Client: The target is the DUF1883 domain-containing protein from Budvicia aquatica.

Target sequence: MTHLHKRIHLYKGDNVEVSCTHECTVLLVDDVNYGRYRKDLKFNHVGGGGFFKELPVTLITPRDGQWNVVLFLSDIHRSSGHNESITVTPAGTPTPT

Starting binder: SPLSFEELARRFAEHAARLERILDGEEEAGARTINQILFEMLVLLREMVRKEPHTAEQRRELRAAFERFRRLRRESGSNLGAETVEEIARYLAQ

A model of the two together, with the target as the first chain:
């Protein structure tokens, strides 16, 4: 079950940083593949998405367009304290340390 | 997790049984659903690992659950959590 979904216009090379208290699955998919995802059909995702045991993680936008950031949180973690965030940093912007 | 090792294992078995029905053609499900089931199983395995110390019986049960997960992940054609799967394998080899 999708815990968080955010549709964002992104440009090639944009950094999408996702933070979450617990391990989760993070996907970056275009509108076509988000439509397939909603219908429980095979879909493609990009930017190294998948299961992450440690967060935050950064996904790289492969091309300009409308993108969908999808986050899954397990049932056992959804019932406990948690925080999530999605931060976009444009291409060529230095990452803070 | 506040859940006991035994409750985590029970939930894991419930998910595993469902995925086996799907792969055997006894229940219809698509790619998102299969990925969600594998995701829940992997999280449950990690929580079972964290319930240290394990009794000898719990350790055997954890190994069995992990091998069941690896088989189902492979049969699903999934590479979900490859690094984490390797970490659990190393943990259990100790």
């Amino acid at each position: 079950m999708t815990h968080l979904h955010k549709r964002i216009h992104l440009y090639k090379g944009d950094n999408v940083e996702v933070s979450c208290t617990h391990e989760c699955t993070v996907l970056l998919v275009d509108d076509v593949n988000y439509g397939r995802y909603r219908k429980d059909l095979k879909f493609n995702h990009v930017g190294g998405g998948g299961f992450f045991k440690e967060l935050p993680v950064t996904l790289i936008t492969p091309r300009d367009g409308q993108w969908n950031v999808v986050l899954f949180l397990s049932d056992i973690h959804r019932s406990s304290g948690h925080n999530e965030s999605i931060t976009v940093t444009p291409a060529g912007t230095p990452t803070p340390t | 997790s506040p859940l006991s090792f035994e409750e985590l294992a029970r939930r894991f078995a419930e998910h595993a049984a469902r995925l086996e029905r799907i792969l055997d053609g006894e229940e219809e499900a698509g790619a998102r659903t299969i990925n969600q089931i594998l995701f829940e199983m992997l999280v449950l395995l990690r929580e079972m690992v964290r319930k240290e110390p394990h009794t000898a019986e719990q350790r055997r049960e954890l190994r069995a659950a992990f091998e069941r997960f690896r088989r189902l992940r492979r049969e699903s054609g999934s590479n979900l959590g490859a690094e984490t799967v390797e970490e659990i394998a190393r943990y259990l080899a100790q």

Consultant: Every structure and binding outcome here comes from prediction rather than measurement.

Client: The first step is E47Y, in the binder's second helix. What happens?

Consultant: It comes out behind in the prediction. Tyrosine removes a negative charge near the target's E23 and hydrogen-bonds to its H77. However, binder positions 47 and 43 both lose contact with target I76, which may outweigh those gains. E47 stays.

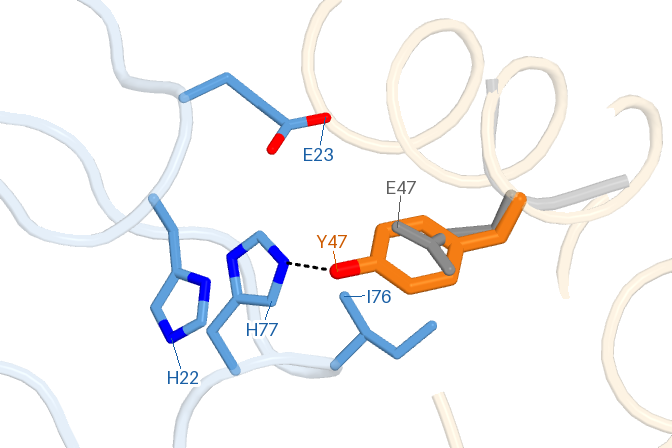
E47Y, with the old side chain gray, the new one orange, and target H22, E23, I76 and H77 blue. The close-ups each come from a single predicted structure, whose polar contacts are dashed; a bond that most other predictions lack is treated as absent in the text.

Client: What about L3A, in the loop at the binder's N-terminus?

Consultant: Predicted affinity is about the same. Leucine only grazes the target's I76, and alanine has no lasting contact, so there seems to be little to lose here. The starting sequence remains the working design.

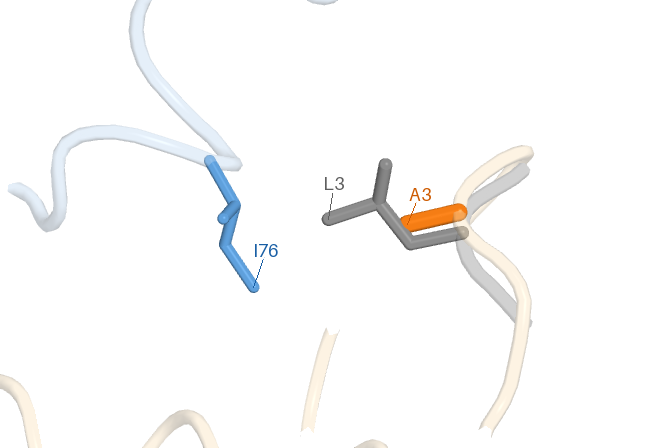
L3A, shown with target I76.

Client: How does F39W, in helix 2, fare?

Consultant: The modelled interface deteriorates sharply. Phenylalanine nestles among the target's C24, T25, F51, F72, L73 and S74. Tryptophan gains a hydrogen bond to T25 but keeps only C24 and T25 as neighbors, suggesting that the larger ring cannot settle into the same space.

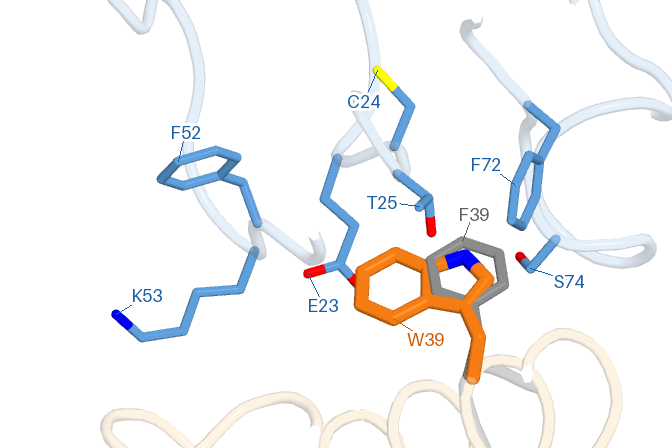
F39W near target C24, T25, F72 and S74.

Client: And R46Q, farther along that helix?

Consultant: The prediction is essentially unchanged, and R46 stays. Arginine forms a salt bridge with the target's E23, whereas the shorter, neutral glutamine just brushes E23 and K53. That bridge appears dispensable in this design, perhaps because binder R50 also pairs with E23.

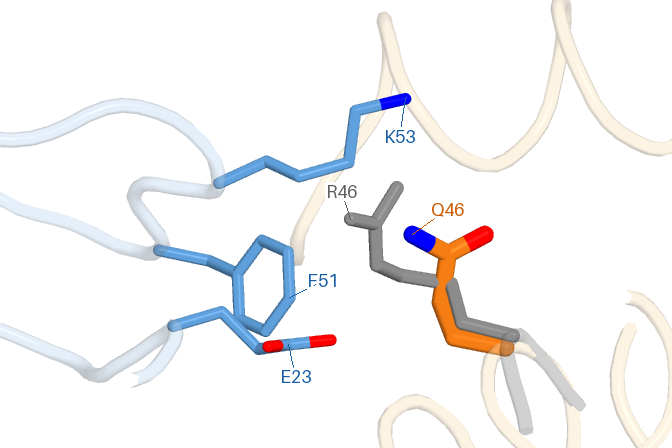
R46Q beside target E23, F51 and K53.

Client: What does L42R do, also in helix 2?

Consultant: Predicted affinity falls. Leucine rests against the target's F51, while arginine forms a salt bridge with target E23 instead. The binder shifts, its F39 leaves F51, and its R50 loses its own bridge to E23. The likely cost is giving up hydrophobic contact merely to exchange one ion pair for another.

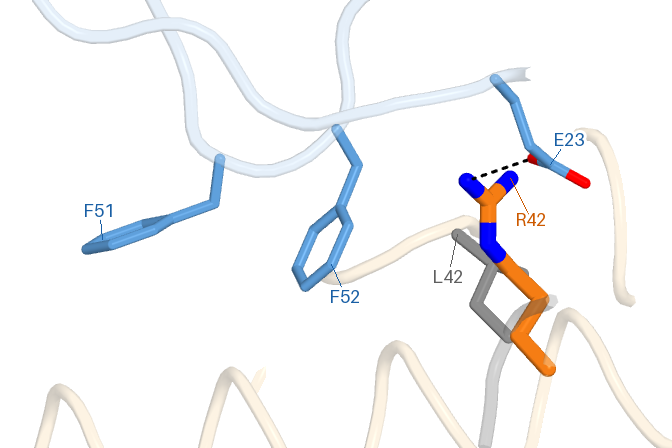
L42R with target E23, F51 and F52.

Client: The next step is R11Y+E40D, in helices 1 and 2. What is the result?

Consultant: The pair is strongly disfavored by the calculation. Tyrosine loses R11's faint contact with target I76. Aspartate, shorter than glutamate, loses the hydrogen bond to the backbone of target D75 while staying near its negative charge. Binder F39 and L42 also move from target F51 to F52. The shorter reach is a plausible cause, but the two changes cannot be separated.

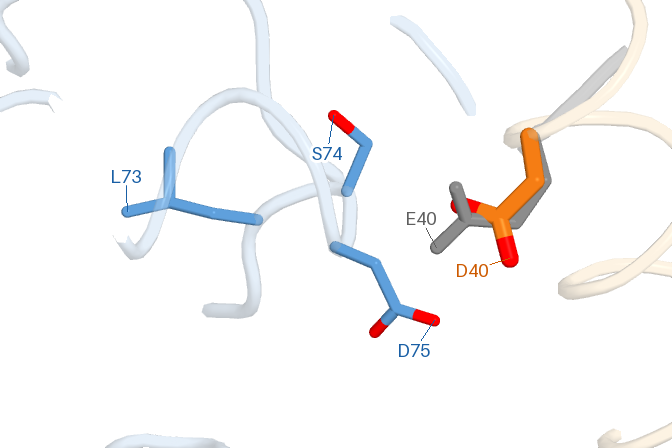
E40D alongside target L73, S74 and D75.

Client: What about T33D, near the start of helix 2?

Consultant: It comes out behind in the prediction. Threonine hydrogen-bonds to the target's D40 through both its backbone and its side chain. Aspartate loses those bonds and puts one carboxylate near another, so repulsion probably adds to the cost.

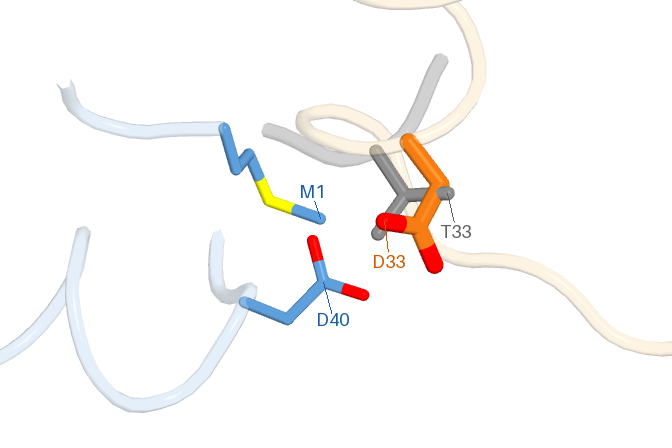
T33D near target M1 and D40.

Client: And R11W+R32Y, in helices 1 and 2?

Consultant: Predicted affinity falls steeply. Binder R32 lies against the target's Y37 and D40 and hydrogen-bonds with both. Tyrosine touches target Y37, F43 and F72 but makes neither bond. Tryptophan reaches target D75 and I76, where R11 only skims I76, yet binder V43 and L44 lose their hold on I76. Either change could be responsible, and the working design is still the original.

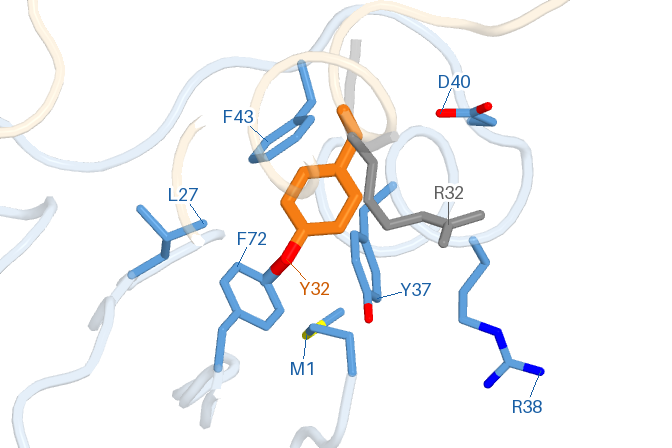
R32Y among target Y37, D40, F43 and F72.

Client: How does F39Q+E87R, in helices 2 and 4, compare?

Consultant: The modelled interface improves, and this becomes the working design. Glutamine keeps contact with the target's F51 and F72 while hydrogen-bonding to T25, S74 and the F72 backbone. It seems to satisfy polar groups that phenylalanine can only cover. R87 replaces a salt bridge to target K53 with a nearby like charge, and binder R11 gains a bridge to target D75. Chemistry points to Q39 as the helpful change, though this step does not isolate it.

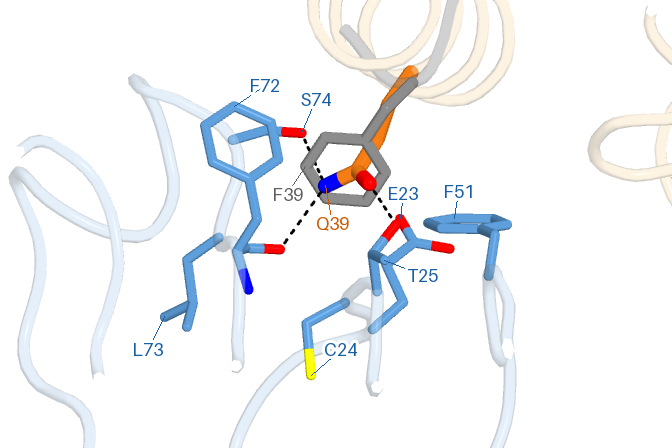
F39Q among target T25, F51, F72 and S74.

Client: With those carried forward, what does R32E do?

Consultant: It comes out far behind in the prediction, which no longer places the binder reliably. Arginine lies along target Y37 and D40 and hydrogen-bonds to the Y37 backbone. Glutamate's side chain cannot donate such a bond and might repel D40, but there are no trustworthy new contacts to confirm that.

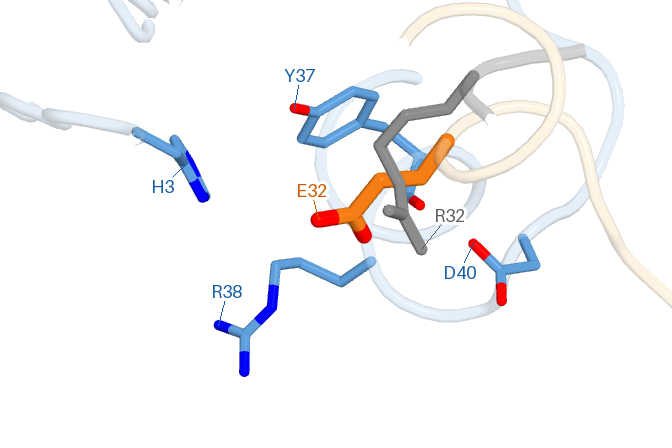
R32E with target Y37, R38 and D40.

Client: What about N35L+R46Q, both in helix 2?

Consultant: Predicted affinity rises, so both enter the working design. Asparagine has no stable partner, whereas leucine meets the target's F72, a natural match for a hydrophobic side chain. Q46 holds target E23 by a hydrogen bond in place of a salt bridge, and binder A31 gains contacts with target D40 and F43. Since R46Q alone is neutral in the starting design, L35 is the likelier contributor.

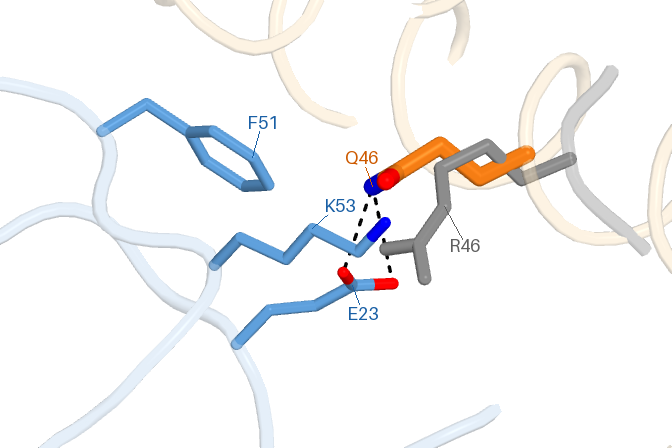
R46Q near target E23, F51 and K53.

Client: How does Q39L+Q46K turn out in the same helix?

Consultant: The calculation strongly disfavors it. Leucine touches the target's F51, F72 and L73 but cannot reproduce glutamine's hydrogen bonds to T25 and the F72 backbone. Lysine forms a salt bridge with target E23, while also approaching the positive K53. Leaving polar groups without partners around position 39 may be the problem, although lysine could share the blame.

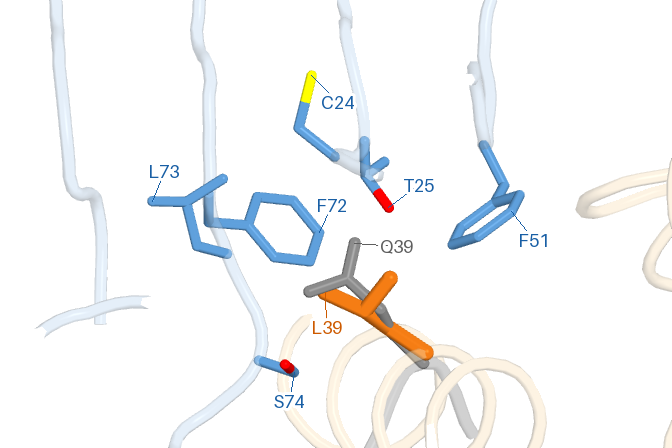
Q39L among target T25, F51, F72 and L73.

Client: And Q46R alone?

Consultant: It comes out ahead in the prediction and is kept. Arginine turns the hydrogen bond with target E23 back into a salt bridge and stretches along target F51 and K53. Its advantage apparently depends on the surroundings, since glutamine does as well in the starting design. The working design now differs from the F39Q+E87R version only by N35L, which supports a benefit from that leucine itself.

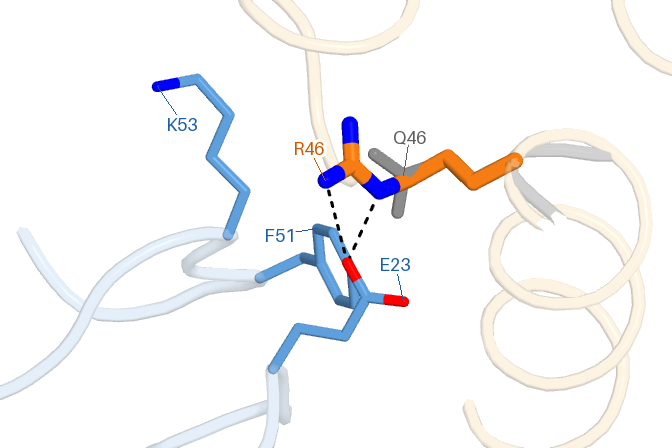
Q46R beside target E23, F51 and K53.

Client: What happens with A31D, at the start of helix 2?

Consultant: The modelled interface holds about level, so A31 stays. Alanine hydrogen-bonds through its backbone to target D40 and touches F43. Aspartate instead contacts target K42 and F43 and bonds to the F43 backbone, while binder V43 and E47 lose target I76. It looks like an even trade.

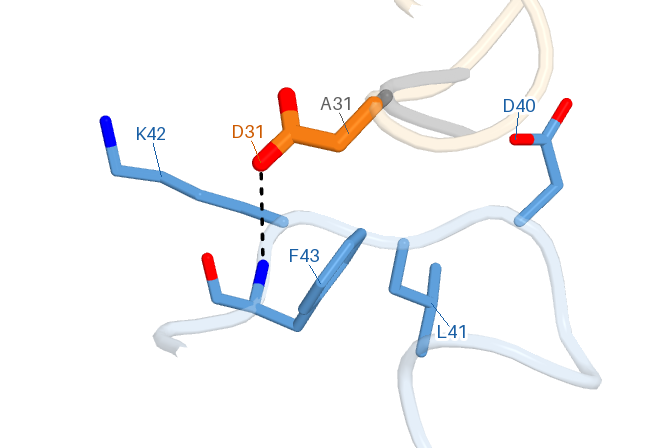
A31D next to target D40, L41, K42 and F43.

Client: And Q36V+E83D, in helices 2 and 4?

Consultant: Predicted affinity hardly moves, and neither change is kept. Valine gives up glutamine's hydrogen bond to the backbone of target M1 but still touches F72. At binder position 83, only a glancing contact with target K53 disappears. Neither lost interaction seems essential.

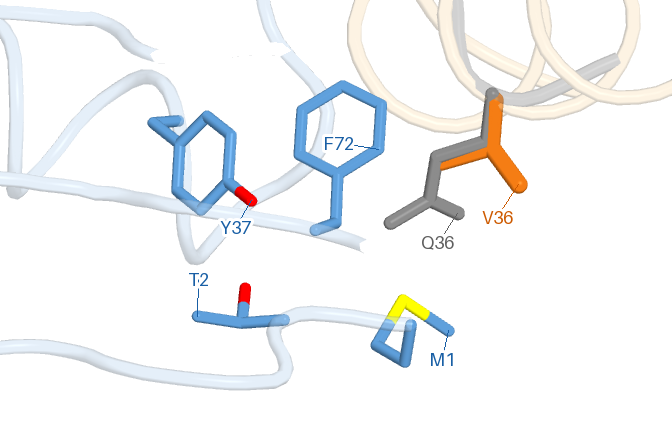
Q36V with target M1, T2, Y37 and F72.

Client: What does L35Y+Q39I do, on neighboring turns of helix 2?

Consultant: The modelled interface deteriorates greatly. Tyrosine keeps leucine's contact with target F72 and extends to T25. Isoleucine stays against target F51 and F72 but loses glutamine's hydrogen bonds, and binder R50 loses its bridge to target E23. This resembles the Q39L result, though crowding by tyrosine may also matter.

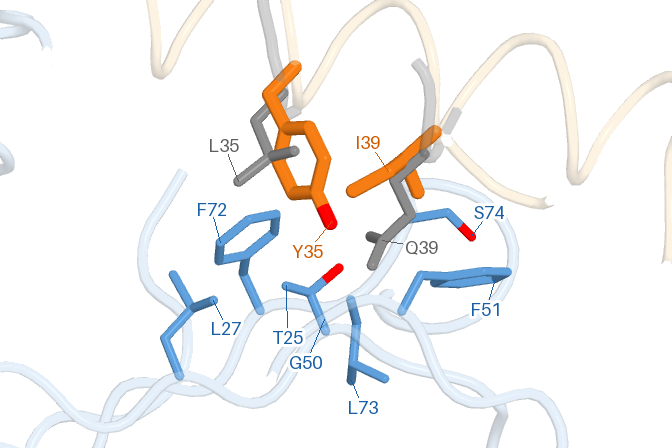
L35Y+Q39I near target T25, L27, F51 and F72.

Client: How about E40N+R87Y, in helices 2 and 4?

Consultant: The calculation has no clear preference, so the working design stands. Asparagine preserves glutamate's contacts with target S74 and D75, including the bond to the D75 backbone, without the negative charge. Tyrosine removes the like charge near target K53 but finds no steady partner. Since asparagine is about as short as aspartate, length alone is unlikely to explain the R11Y+E40D result.

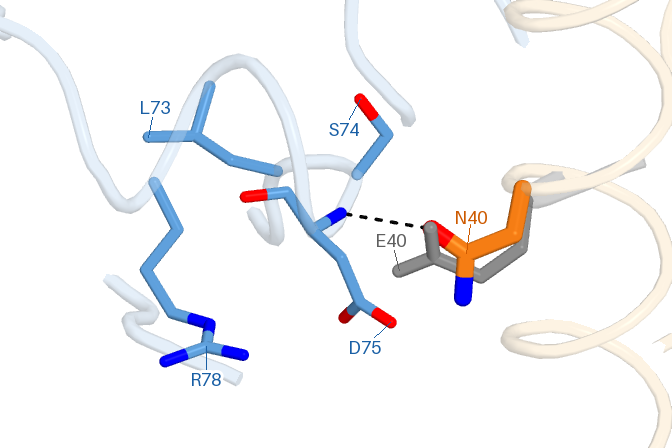
E40N alongside target L73, S74, D75 and R78.

Client: What about G30H+Q39Y, in the loop before helix 2 and the helix itself?

Consultant: Predicted affinity falls a long way. Histidine keeps glycine's backbone bond to target D40, but neighboring binder A31 loses its bonds there. Tyrosine makes broad contact and bonds to the target backbone at E23, F72 and S74, yet gives up F51 and the hydrogen bonds to T25. The contacts do not clearly explain so large a drop, though either bulky residue might strain the fit.

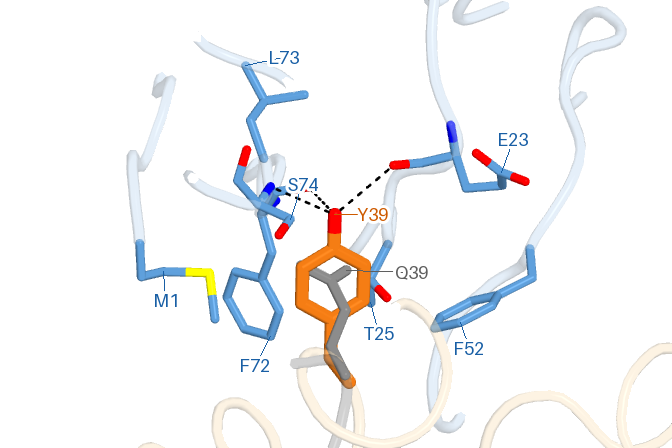
Q39Y among target E23, T25, F72 and S74.

Client: And G30P+R32H, where that loop meets the helix?

Consultant: It is heavily disfavored by the calculation, and no dependable bound arrangement emerges. Binder G30 and R32 both use their backbones to bond to target D40, and R32 also reaches the backbone of target Y37 and R38. Proline lacks a backbone NH and histidine lacks arginine's reach, so either could undo this network.

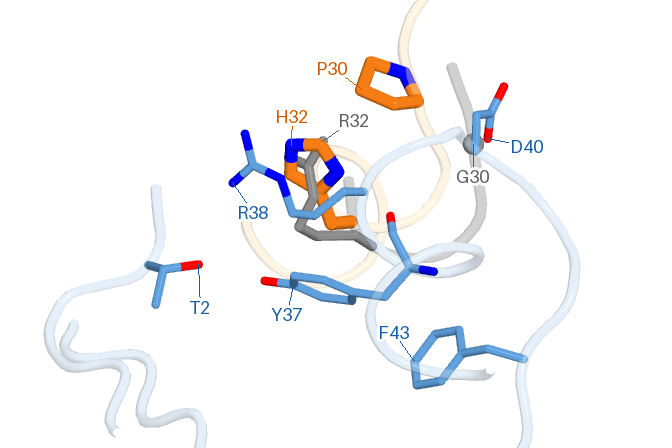
G30P+R32H with target Y37, R38, D40 and F43.

Client: Which design is best overall?

Consultant: The one carrying N35L+F39Q+E87R, with arginine restored at position 46. It comes out far ahead of the start in the prediction, and its interface is modelled with confidence.

Final binder: SPLSFEELARRFAEHAARLERILDGEEEAGARTILQILQEMLVLLREMVRKEPHTAEQRRELRAAFERFRRLRRESGSNLGAETVERIARYLAQ

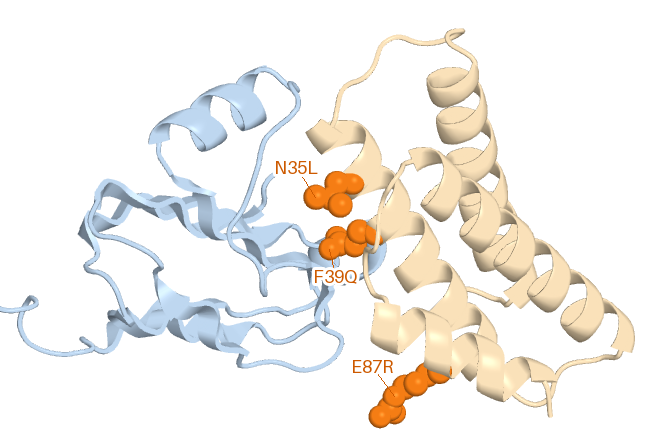
The final complex, with the target pale blue, the binder pale orange, and side chains that differ from the start as orange spheres.

Client: So what does this target want from a binder?

Consultant: The predictions favor an interface carried mainly by helix 2. At its start, binder G30 through T33 hydrogen-bond to target D40, while R32 reaches the backbone of target Y37 and R38. Arginine at 32 and threonine at 33 are preferred, and an acid at either position is disfavored.

In the middle, they favor leucine at binder positions 35 and 42, against target F72 and F51 respectively. Between them, the best design has glutamine at 39, slim enough to fit and able to bond to target T25 and the F72 backbone. Tryptophan there fares badly in the prediction, as do leucine, isoleucine and tyrosine, although each of those three comes with a second change.

Farther along, the predictions accept glutamate or asparagine at binder position 40, bonded to the backbone of target D75, and favor arginine at 46 facing target E23 in the final design. Binder positions 3, 31, 36, 83 and 87 appear more tolerant. The trades to avoid are those that sacrifice contact with target F51 or I76 for a new polar interaction, as L42R and E47Y do.